Biochemist: The target is a thioesterase from the Terrabacteria group: MTRTEPSEFVAATDFVVDELNAVSLRGHVQLGTNHHTPWGVVHGGLFTTIVESAASIGASFAVNEYGQFAVGVHNATDFLRPGSSGLALVEATALHQGRTQQLWEVIITDDASSKVLARGQLRLLLNPRI

The starting nanobody, numbered sequentially along its chain, is: QVQLVESGGGSVQAGGSLRLSCAASGTTLRSNALGWFRQAPGKEREGVAALIAVLGSTYYADSVKGRFTVSLDNAKNTVYLQMNSLKPEDTALYYCAADKIRINRDYLPVEYAYWGQGTQVTVSA

Backbone model:
Amino acid sequence: MTRTEPSEFVAATDFVVDELNAVSLRGHVQLGTNHHTPWGVVHGGLFTTIVESAASIGASFAVNEYGQFAVGVHNATDFLRPGSSGLALVEATALHQGRTQQLWEVIITDDASSKVLARGQLRLLLNPRI
Amino acid sequence: QVQLVESGGGSVQAGGSLRLSCAASGTTLRSNALGWFRQAPGKEREGVAALIAVLGSTYYADSVKGRFTVSLDNAKNTVYLQMNSLKPEDTALYYCAADKIRINRDYLPVEYAYWGQGTQVTVSA
């Protein structure tokens, strides 16, 4: 259950959880140069990593009190618009919460323009833990 | 409002053990990023251990790795710091802290939204 540190890759997201309950999570990230490719735009992998993190936190929060945690087993993330800088809003919503699996949708939106930057789904397996 | 109250401090001989507790009200600790800090006289406050329970993530300062363990009891809404193999260098005022979950390299930032009052740990040679 307990890990020592997140990977350098995951930690570089700077993702912040603002609100969290059993069926939803809202959060944000301040997009900046530390998220860029050499071409000056946000690496698509940032969005994929945020989709993974947001859905995993939401799903695990929903099941932690039952002695379980959630592990992503399939991440499908579409990169719809390039990101560069500014506040991005993250909204994760449970689409299905079964006994052994969950499915979550995550939408990442540029706050200034209200345009969707990325949309992903994560399917998660629920594992028992003590 | 959110309150964090530490307890379990005291005096112990080198090599001994203590368990610190931090009970919270006004928030559910499992939805937070949690940290333990310490400050020895004449020194800057330093991070000791961190926990993000929902992720199963922990972090320990090098000076305490292998000797200290952080854990959370959800039912009691209490975070613990188990301190084993204590050294005189561990003598300090220990604080617990809580904040929003942030996924970044700074597991023990200097600023947390909520802090406890501290509990003293004294380790005799």

Structural biologist: Every structure and binding outcome here is a prediction, with no measurement behind it.

Biochemist: In the first trial, which way does the nanobody substitution Lys100→Leu push binding?

Structural biologist: Sharply downward, in the prediction. In CDR3, Lys100 rests against target Val16 and forms a salt bridge with Asp18. Leucine cannot pair with that acid, which may be why no reliable pose emerges. The starting design remains the incumbent, our best so far.

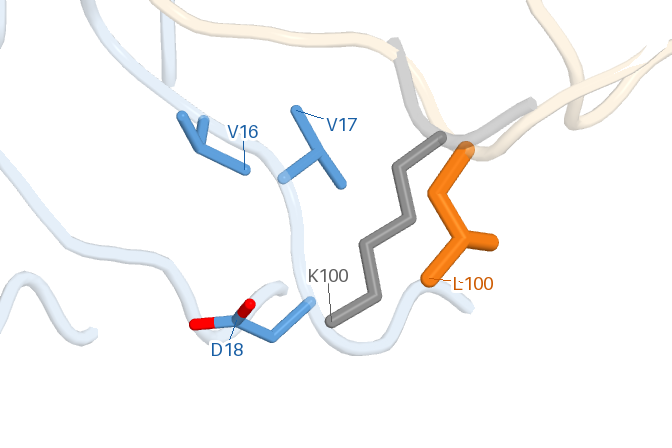
Lys100→Leu overlaid on the earlier pose, with the old side chain gray, the new one orange, and target Val16, Val17 and Asp18 blue. Throughout, dashed lines are the polar contacts of just the one model drawn; the text counts only contacts that most of the models share.

Biochemist: Is combining Ser57→Asn, Tyr59→Phe and Arg105→Tyr an improvement or a regression?

Structural biologist: A large predicted regression, so it is dropped. In CDR2, Ser57 grazes target Arg3 and Tyr59 meets Glu5, while CDR3's Arg105 touches target Ala11 and pairs with Glu8. The variant cannot be placed confidently. Losing that charge pair may matter, but no substitution is isolated.

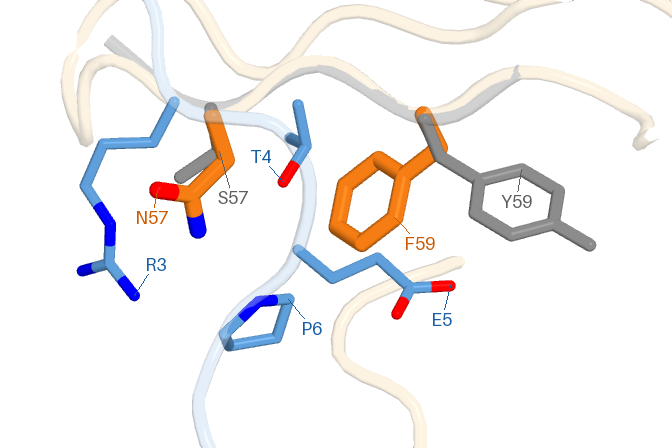
Tyr59→Phe and Ser57→Asn overlaid on the earlier pose, beside target Arg3 through Pro6.

Biochemist: True or false: with Ala53→Pro, the nanobody no longer binds as well as the incumbent.

Structural biologist: False; it is predicted to bind better and becomes the incumbent. Alanine brushes target Asn64, proline also brushes Arg129, and binder Tyr59 leaves Glu5. These contacts explain little; proline may stiffen CDR2 in a useful shape.

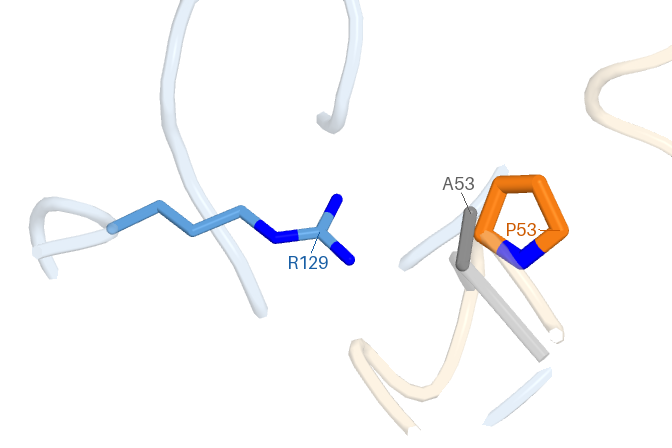
Ala53→Pro beside target Arg129.

Biochemist: Does Pro53→Ala with Val110→Asp undermine what the incumbent does well?

Structural biologist: Yes, predicted binding falls steeply, so neither is kept. Pro53's light contacts give way to an uncertain pose. Val110 in CDR3 has no steady target contact, but since the starting design docks with Ala53, the new aspartate probably contributes.

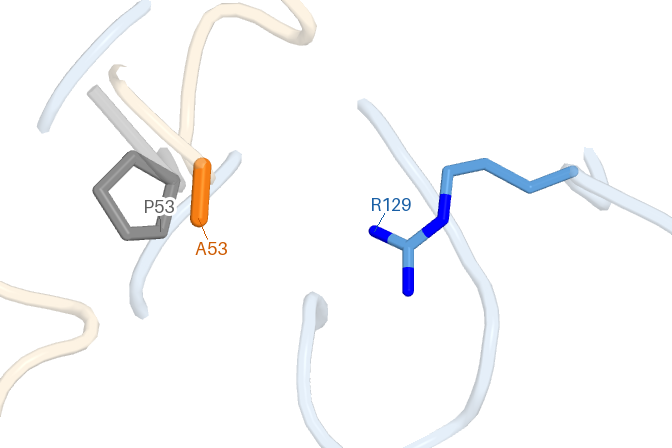
Pro53→Ala beside target Arg129.

Biochemist: Is Leu55→Ile worth synthesizing if I want tighter binding?

Structural biologist: No, it is expected to bind far worse, so leucine stays. This CDR2 residue skims target Arg3, Ile57 and Arg129, whereas isoleucine settles against Ile57. That hardly explains the loss; perhaps branching near the backbone strains the loop.

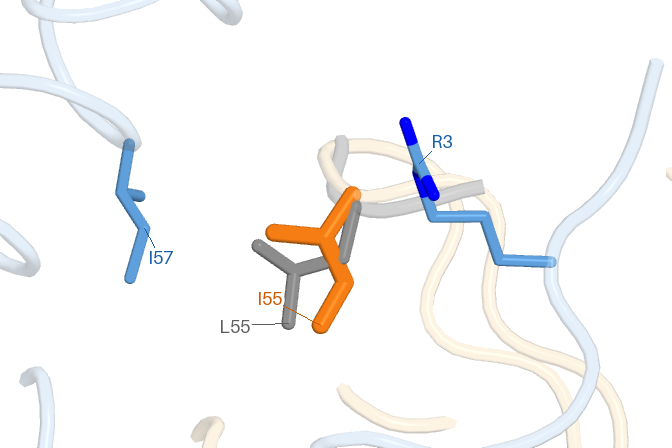
Leu55→Ile with target Arg3 and Ile57.

Biochemist: In which direction does Lys100→Arg push binding?

Structural biologist: Downward, as modelled, so lysine stays. Arginine preserves the salt bridge to target Asp18 but loses the packing against Val16. Positive charge alone seems insufficient, and lysine's slimmer chain may fit this strand better.

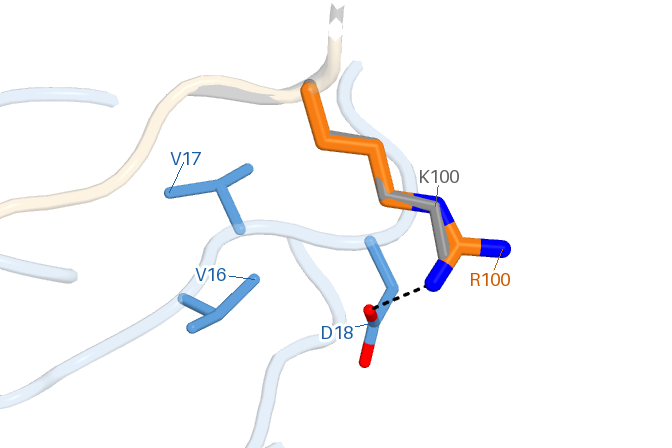
Lys100→Arg with target Val16, Val17 and Asp18.

Biochemist: Is Ser31→Thr a step forward or back from the incumbent?

Structural biologist: A long step back in predicted binding, and it is discarded. Ser31 in CDR1 nestles against target Leu20 and Phe61, while threonine yields no dependable pose. There may be no room for its extra methyl.

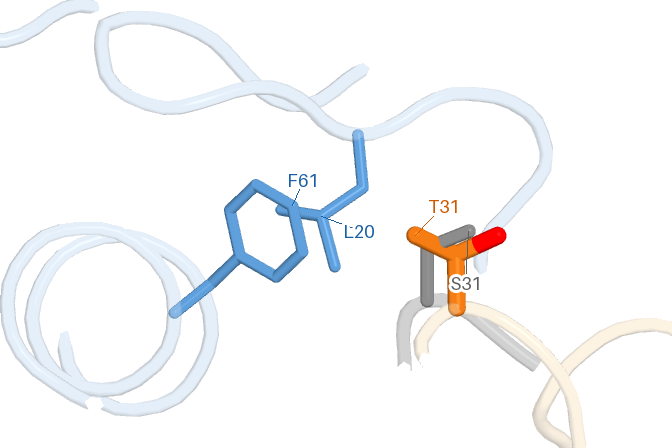
Ser31→Thr with target Leu20 and Phe61.

Biochemist: True or false: with Ser31→Glu and Pro53→Leu, binding falls short of the incumbent's.

Structural biologist: True, by a wide computed margin, so the incumbent stands. Ser31's packing against target Leu20 and Phe61, and Pro53's touches on Asn64 and Arg129, give way to an unresolved pose. A larger, charged residue could suit that hydrophobic patch poorly, though removing proline may also hurt.

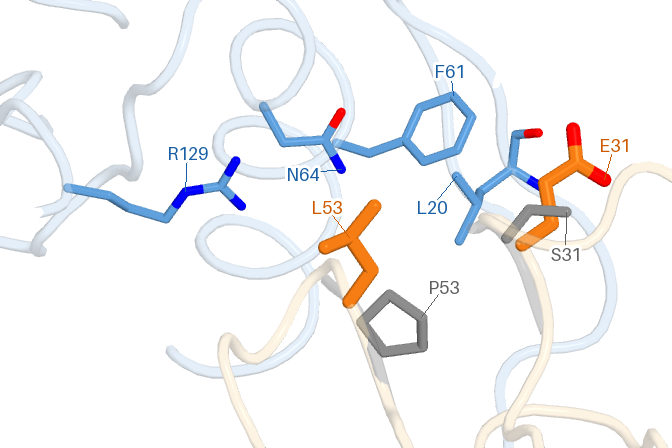
Ser31→Glu and Pro53→Leu with target Leu20, Phe61, Asn64 and Arg129.

Biochemist: Do Ile101→Ala and Arg105→Thr undermine the incumbent's strengths?

Structural biologist: Yes, severely in the prediction, and both are dropped. Ile101 lies against target Val17, their backbones hydrogen-bonded, and Arg105 pairs with target Glu8. The variant finds no convincing pose. Lost hydrophobic bulk, lost charge or both could be responsible.

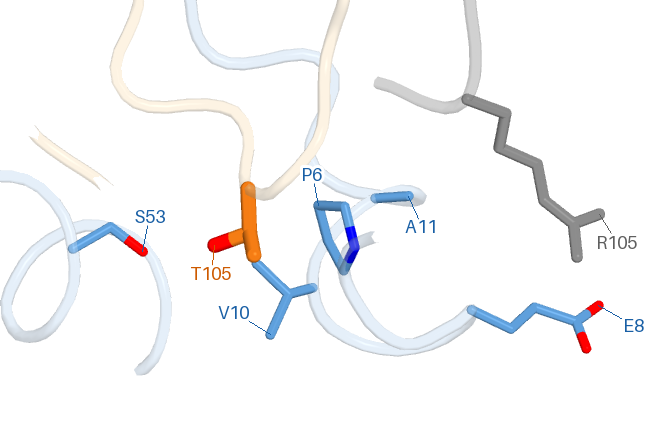
Arg105→Thr overlaid on the earlier pose, near target Pro6, Glu8, Val10 and Ala11.

Biochemist: For tighter binding, is Leu55→Phe with Ile103→Leu worth making?

Structural biologist: Likely so; predicted binding improves, making this the incumbent. Phe55 sits against target Ile57, which leucine only skims. Leu103 keeps the packing with target Val10 and Phe15 and the backbone bond to Phe15, but loses the one to Asp14. Binder Val54 gains a backbone hydrogen bond to Arg129, while Tyr59 and Asn104 reach target Arg3 and Ala11, respectively. Better hydrophobic fit is plausible, but neither substitution earns sole credit.

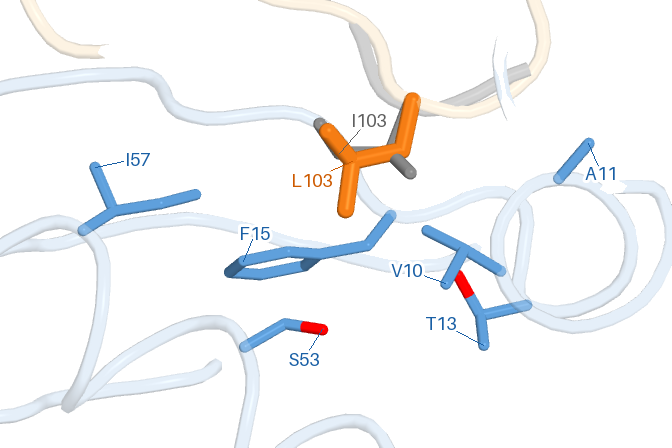
Ile103→Leu with target Val10, Ala11, Phe15 and Ile57.

Biochemist: Which way does Tyr107→Ser move binding?

Structural biologist: Down, by prediction, so tyrosine stays. This CDR3 residue lies along target Thr4, Glu5 and Pro6, while serine scarcely reaches the first two. Binder Tyr59 and Asn104 also lose their new contacts. The broad ring probably helps cover the target's N-terminal stretch.

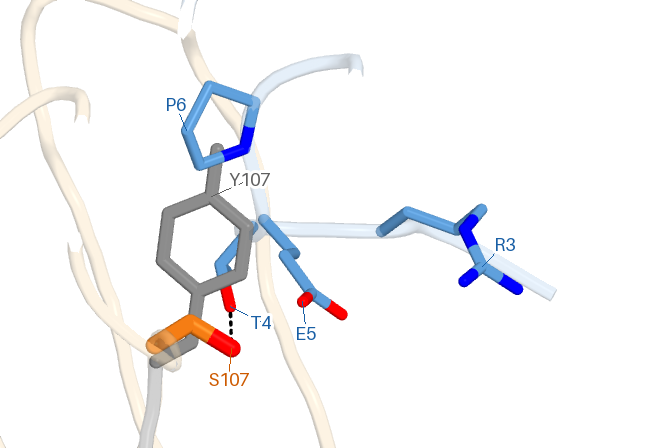
Tyr107→Ser with target Arg3 through Pro6.

Biochemist: Is Leu108→Asn an improvement or a regression?

Structural biologist: A predicted improvement, and the new incumbent. Neither residue contacts the target steadily, but the pose shifts. Binder Arg105 gains hydrogen bonds involving the backbone with target Ala11 and Asp14, plus packing against Asn34. Binder Tyr59, Arg102 and Asn104 leave Thr4, Val16 and Ala11, respectively. The benefit looks indirect, perhaps through reshaping CDR3.

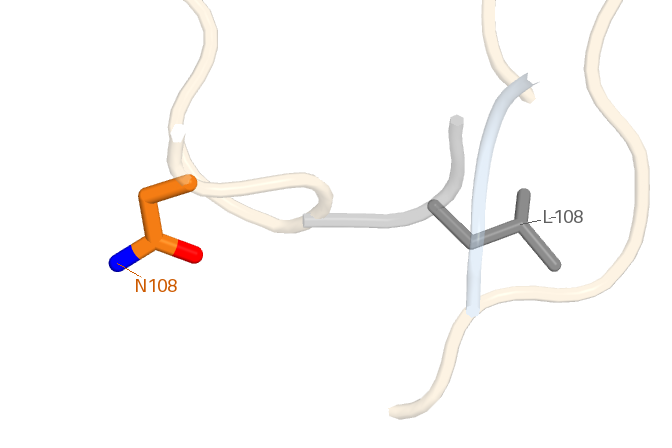
Leu108→Asn with the old binder overlaid on the new pose and no target residue close enough to draw.

Biochemist: True or false: with Leu103→Ile, the nanobody no longer matches the incumbent.

Structural biologist: True; it is predicted to bind far less well, so leucine stays. Leu103 holds target Val10 and Phe15, whereas isoleucine leaves the pose uncertain. Earlier designs dock with Ile103, so the preference probably depends on the surrounding substitutions.

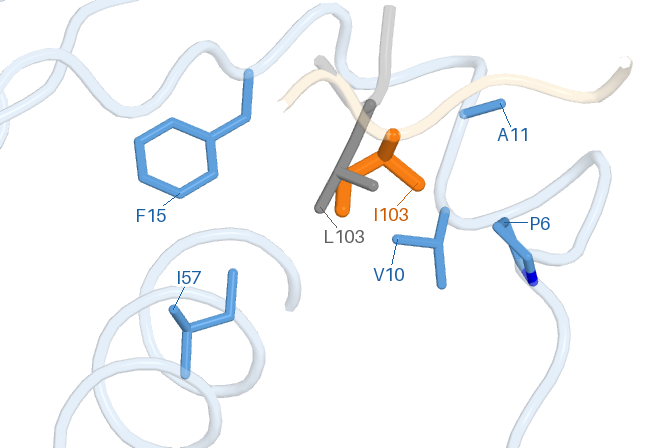
Leu103→Ile with target Val10, Ala11, Phe15 and Ile57.

Biochemist: Does Arg105→Pro undermine what the incumbent achieves?

Structural biologist: Yes, modelled binding weakens, so arginine stays. Its contacts with target Ala11, Asp14 and Asn34, including a salt bridge to Asp14, are traded for packing against Pro6. Proline lacks both the charge and a backbone NH, and new contacts from binder Arg102 and Asn104 apparently cannot compensate.

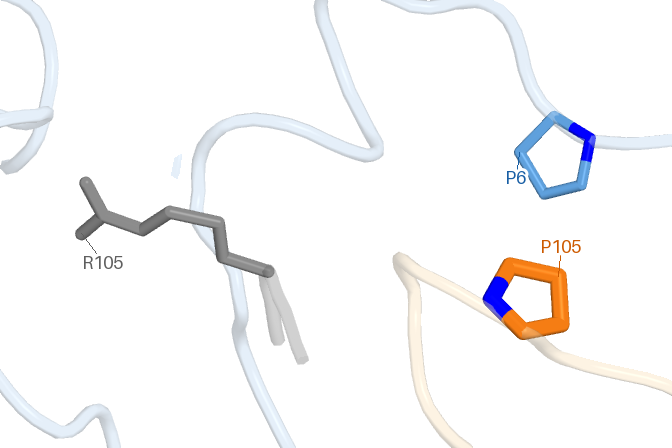
Arg105→Pro near target Pro6, with the old binder overlaid on the new pose.

Biochemist: Is Tyr59→Asp with Asn104→Asp worth synthesizing?

Structural biologist: No, weaker binding is expected, and the incumbent stands. Binder position 59 moves from target Met1 and Thr2 to Arg3, and Pro53 loses a backbone hydrogen bond to target Arg129. Asp104 still touches target Asp14 and Val16, so repulsion between the acids is plausible, though this trial cannot isolate it.

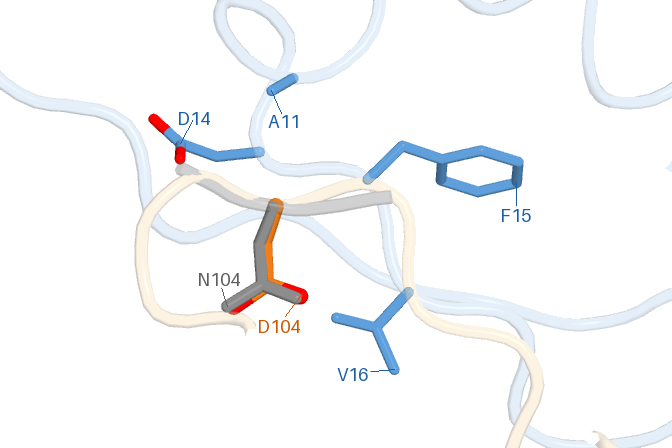
Asn104→Asp with target Ala11, Asp14, Phe15 and Val16.

Biochemist: In which direction do Asn32→Leu, Asn104→Arg and Ala113→Glu push binding?

Structural biologist: Upward, in the prediction, and all are kept. Where Asn104 rests against target Asp14 and Val16, arginine forms a salt bridge with Asp14 and hydrogen-bonds to Ala11's backbone. Binder Arg102 regains Val16, while Arg105 loses its hydrogen bonds to Ala11 and Asp14 and its Asn34 contact. Binder positions 32 and 113 make no steady target contact before or after. The new charge pair is an attractive explanation, but the substitutions remain unseparated.

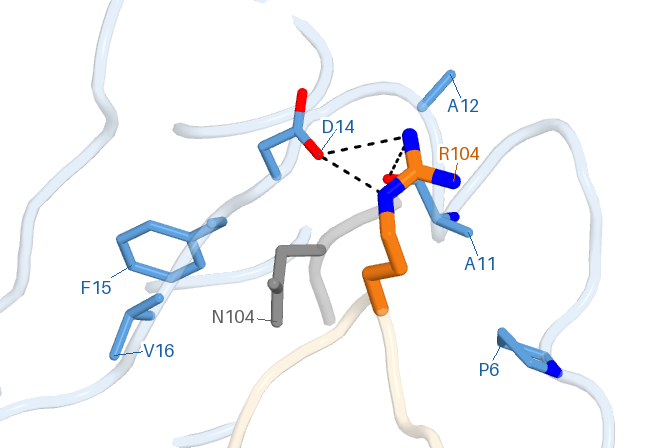
Asn104→Arg with target Ala11, Asp14, Phe15 and Val16.

Biochemist: Which design is best overall?

Structural biologist: This incumbent, carrying Asn32→Leu, Ala53→Pro, Leu55→Phe, Ile103→Leu, Asn104→Arg, Leu108→Asn and Ala113→Glu. It has a confidently modelled interface and is predicted to bind far better than the start. Its sequence is: QVQLVESGGGSVQAGGSLRLSCAASGTTLRSLALGWFRQAPGKEREGVAALIPVFGSTYYADSVKGRFTVSLDNAKNTVYLQMNSLKPEDTALYYCAADKIRLRRDYNPVEYEYWGQGTQVTVSA

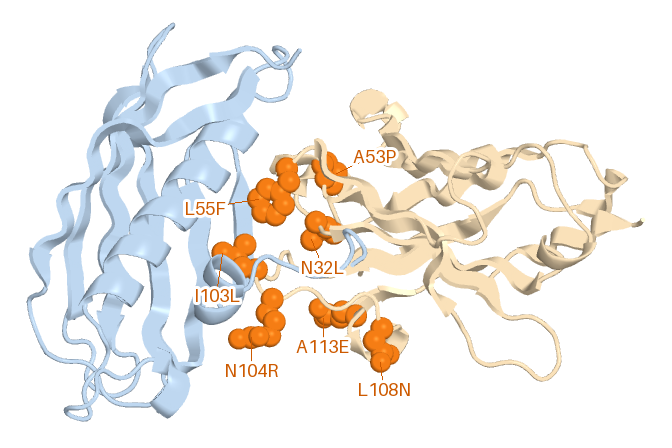
The final complex, with the target pale blue, the binder pale orange and the substituted side chains as orange spheres.

Biochemist: What does this target want from a binder?

Structural biologist: The predictions favor a CDR3 that pairs its backbone with target Phe15 and Val17, with hydrophobic Ile101 against Val17 and Leu103 against Val10 and Phe15. They favor positive side chains facing the target's acids, Lys100 at Asp18 and probably Arg104 at Asp14, and a broad Tyr107 near target Thr4. Around the target helix bearing Ile57 and Phe61, they favor small Ser31 and hydrophobic Val54 and Phe55, with Arg30 bonding to Phe61's backbone. Binder Pro53 and Asn108 seem to help through loop shape.

They disfavor leucine or arginine at binder position 100, proline at 105, serine at 107 and possibly an acid at 104. They also warn against branching next to the backbone at 31, 55 and, in the later setting, 103, however conservative those substitutions look.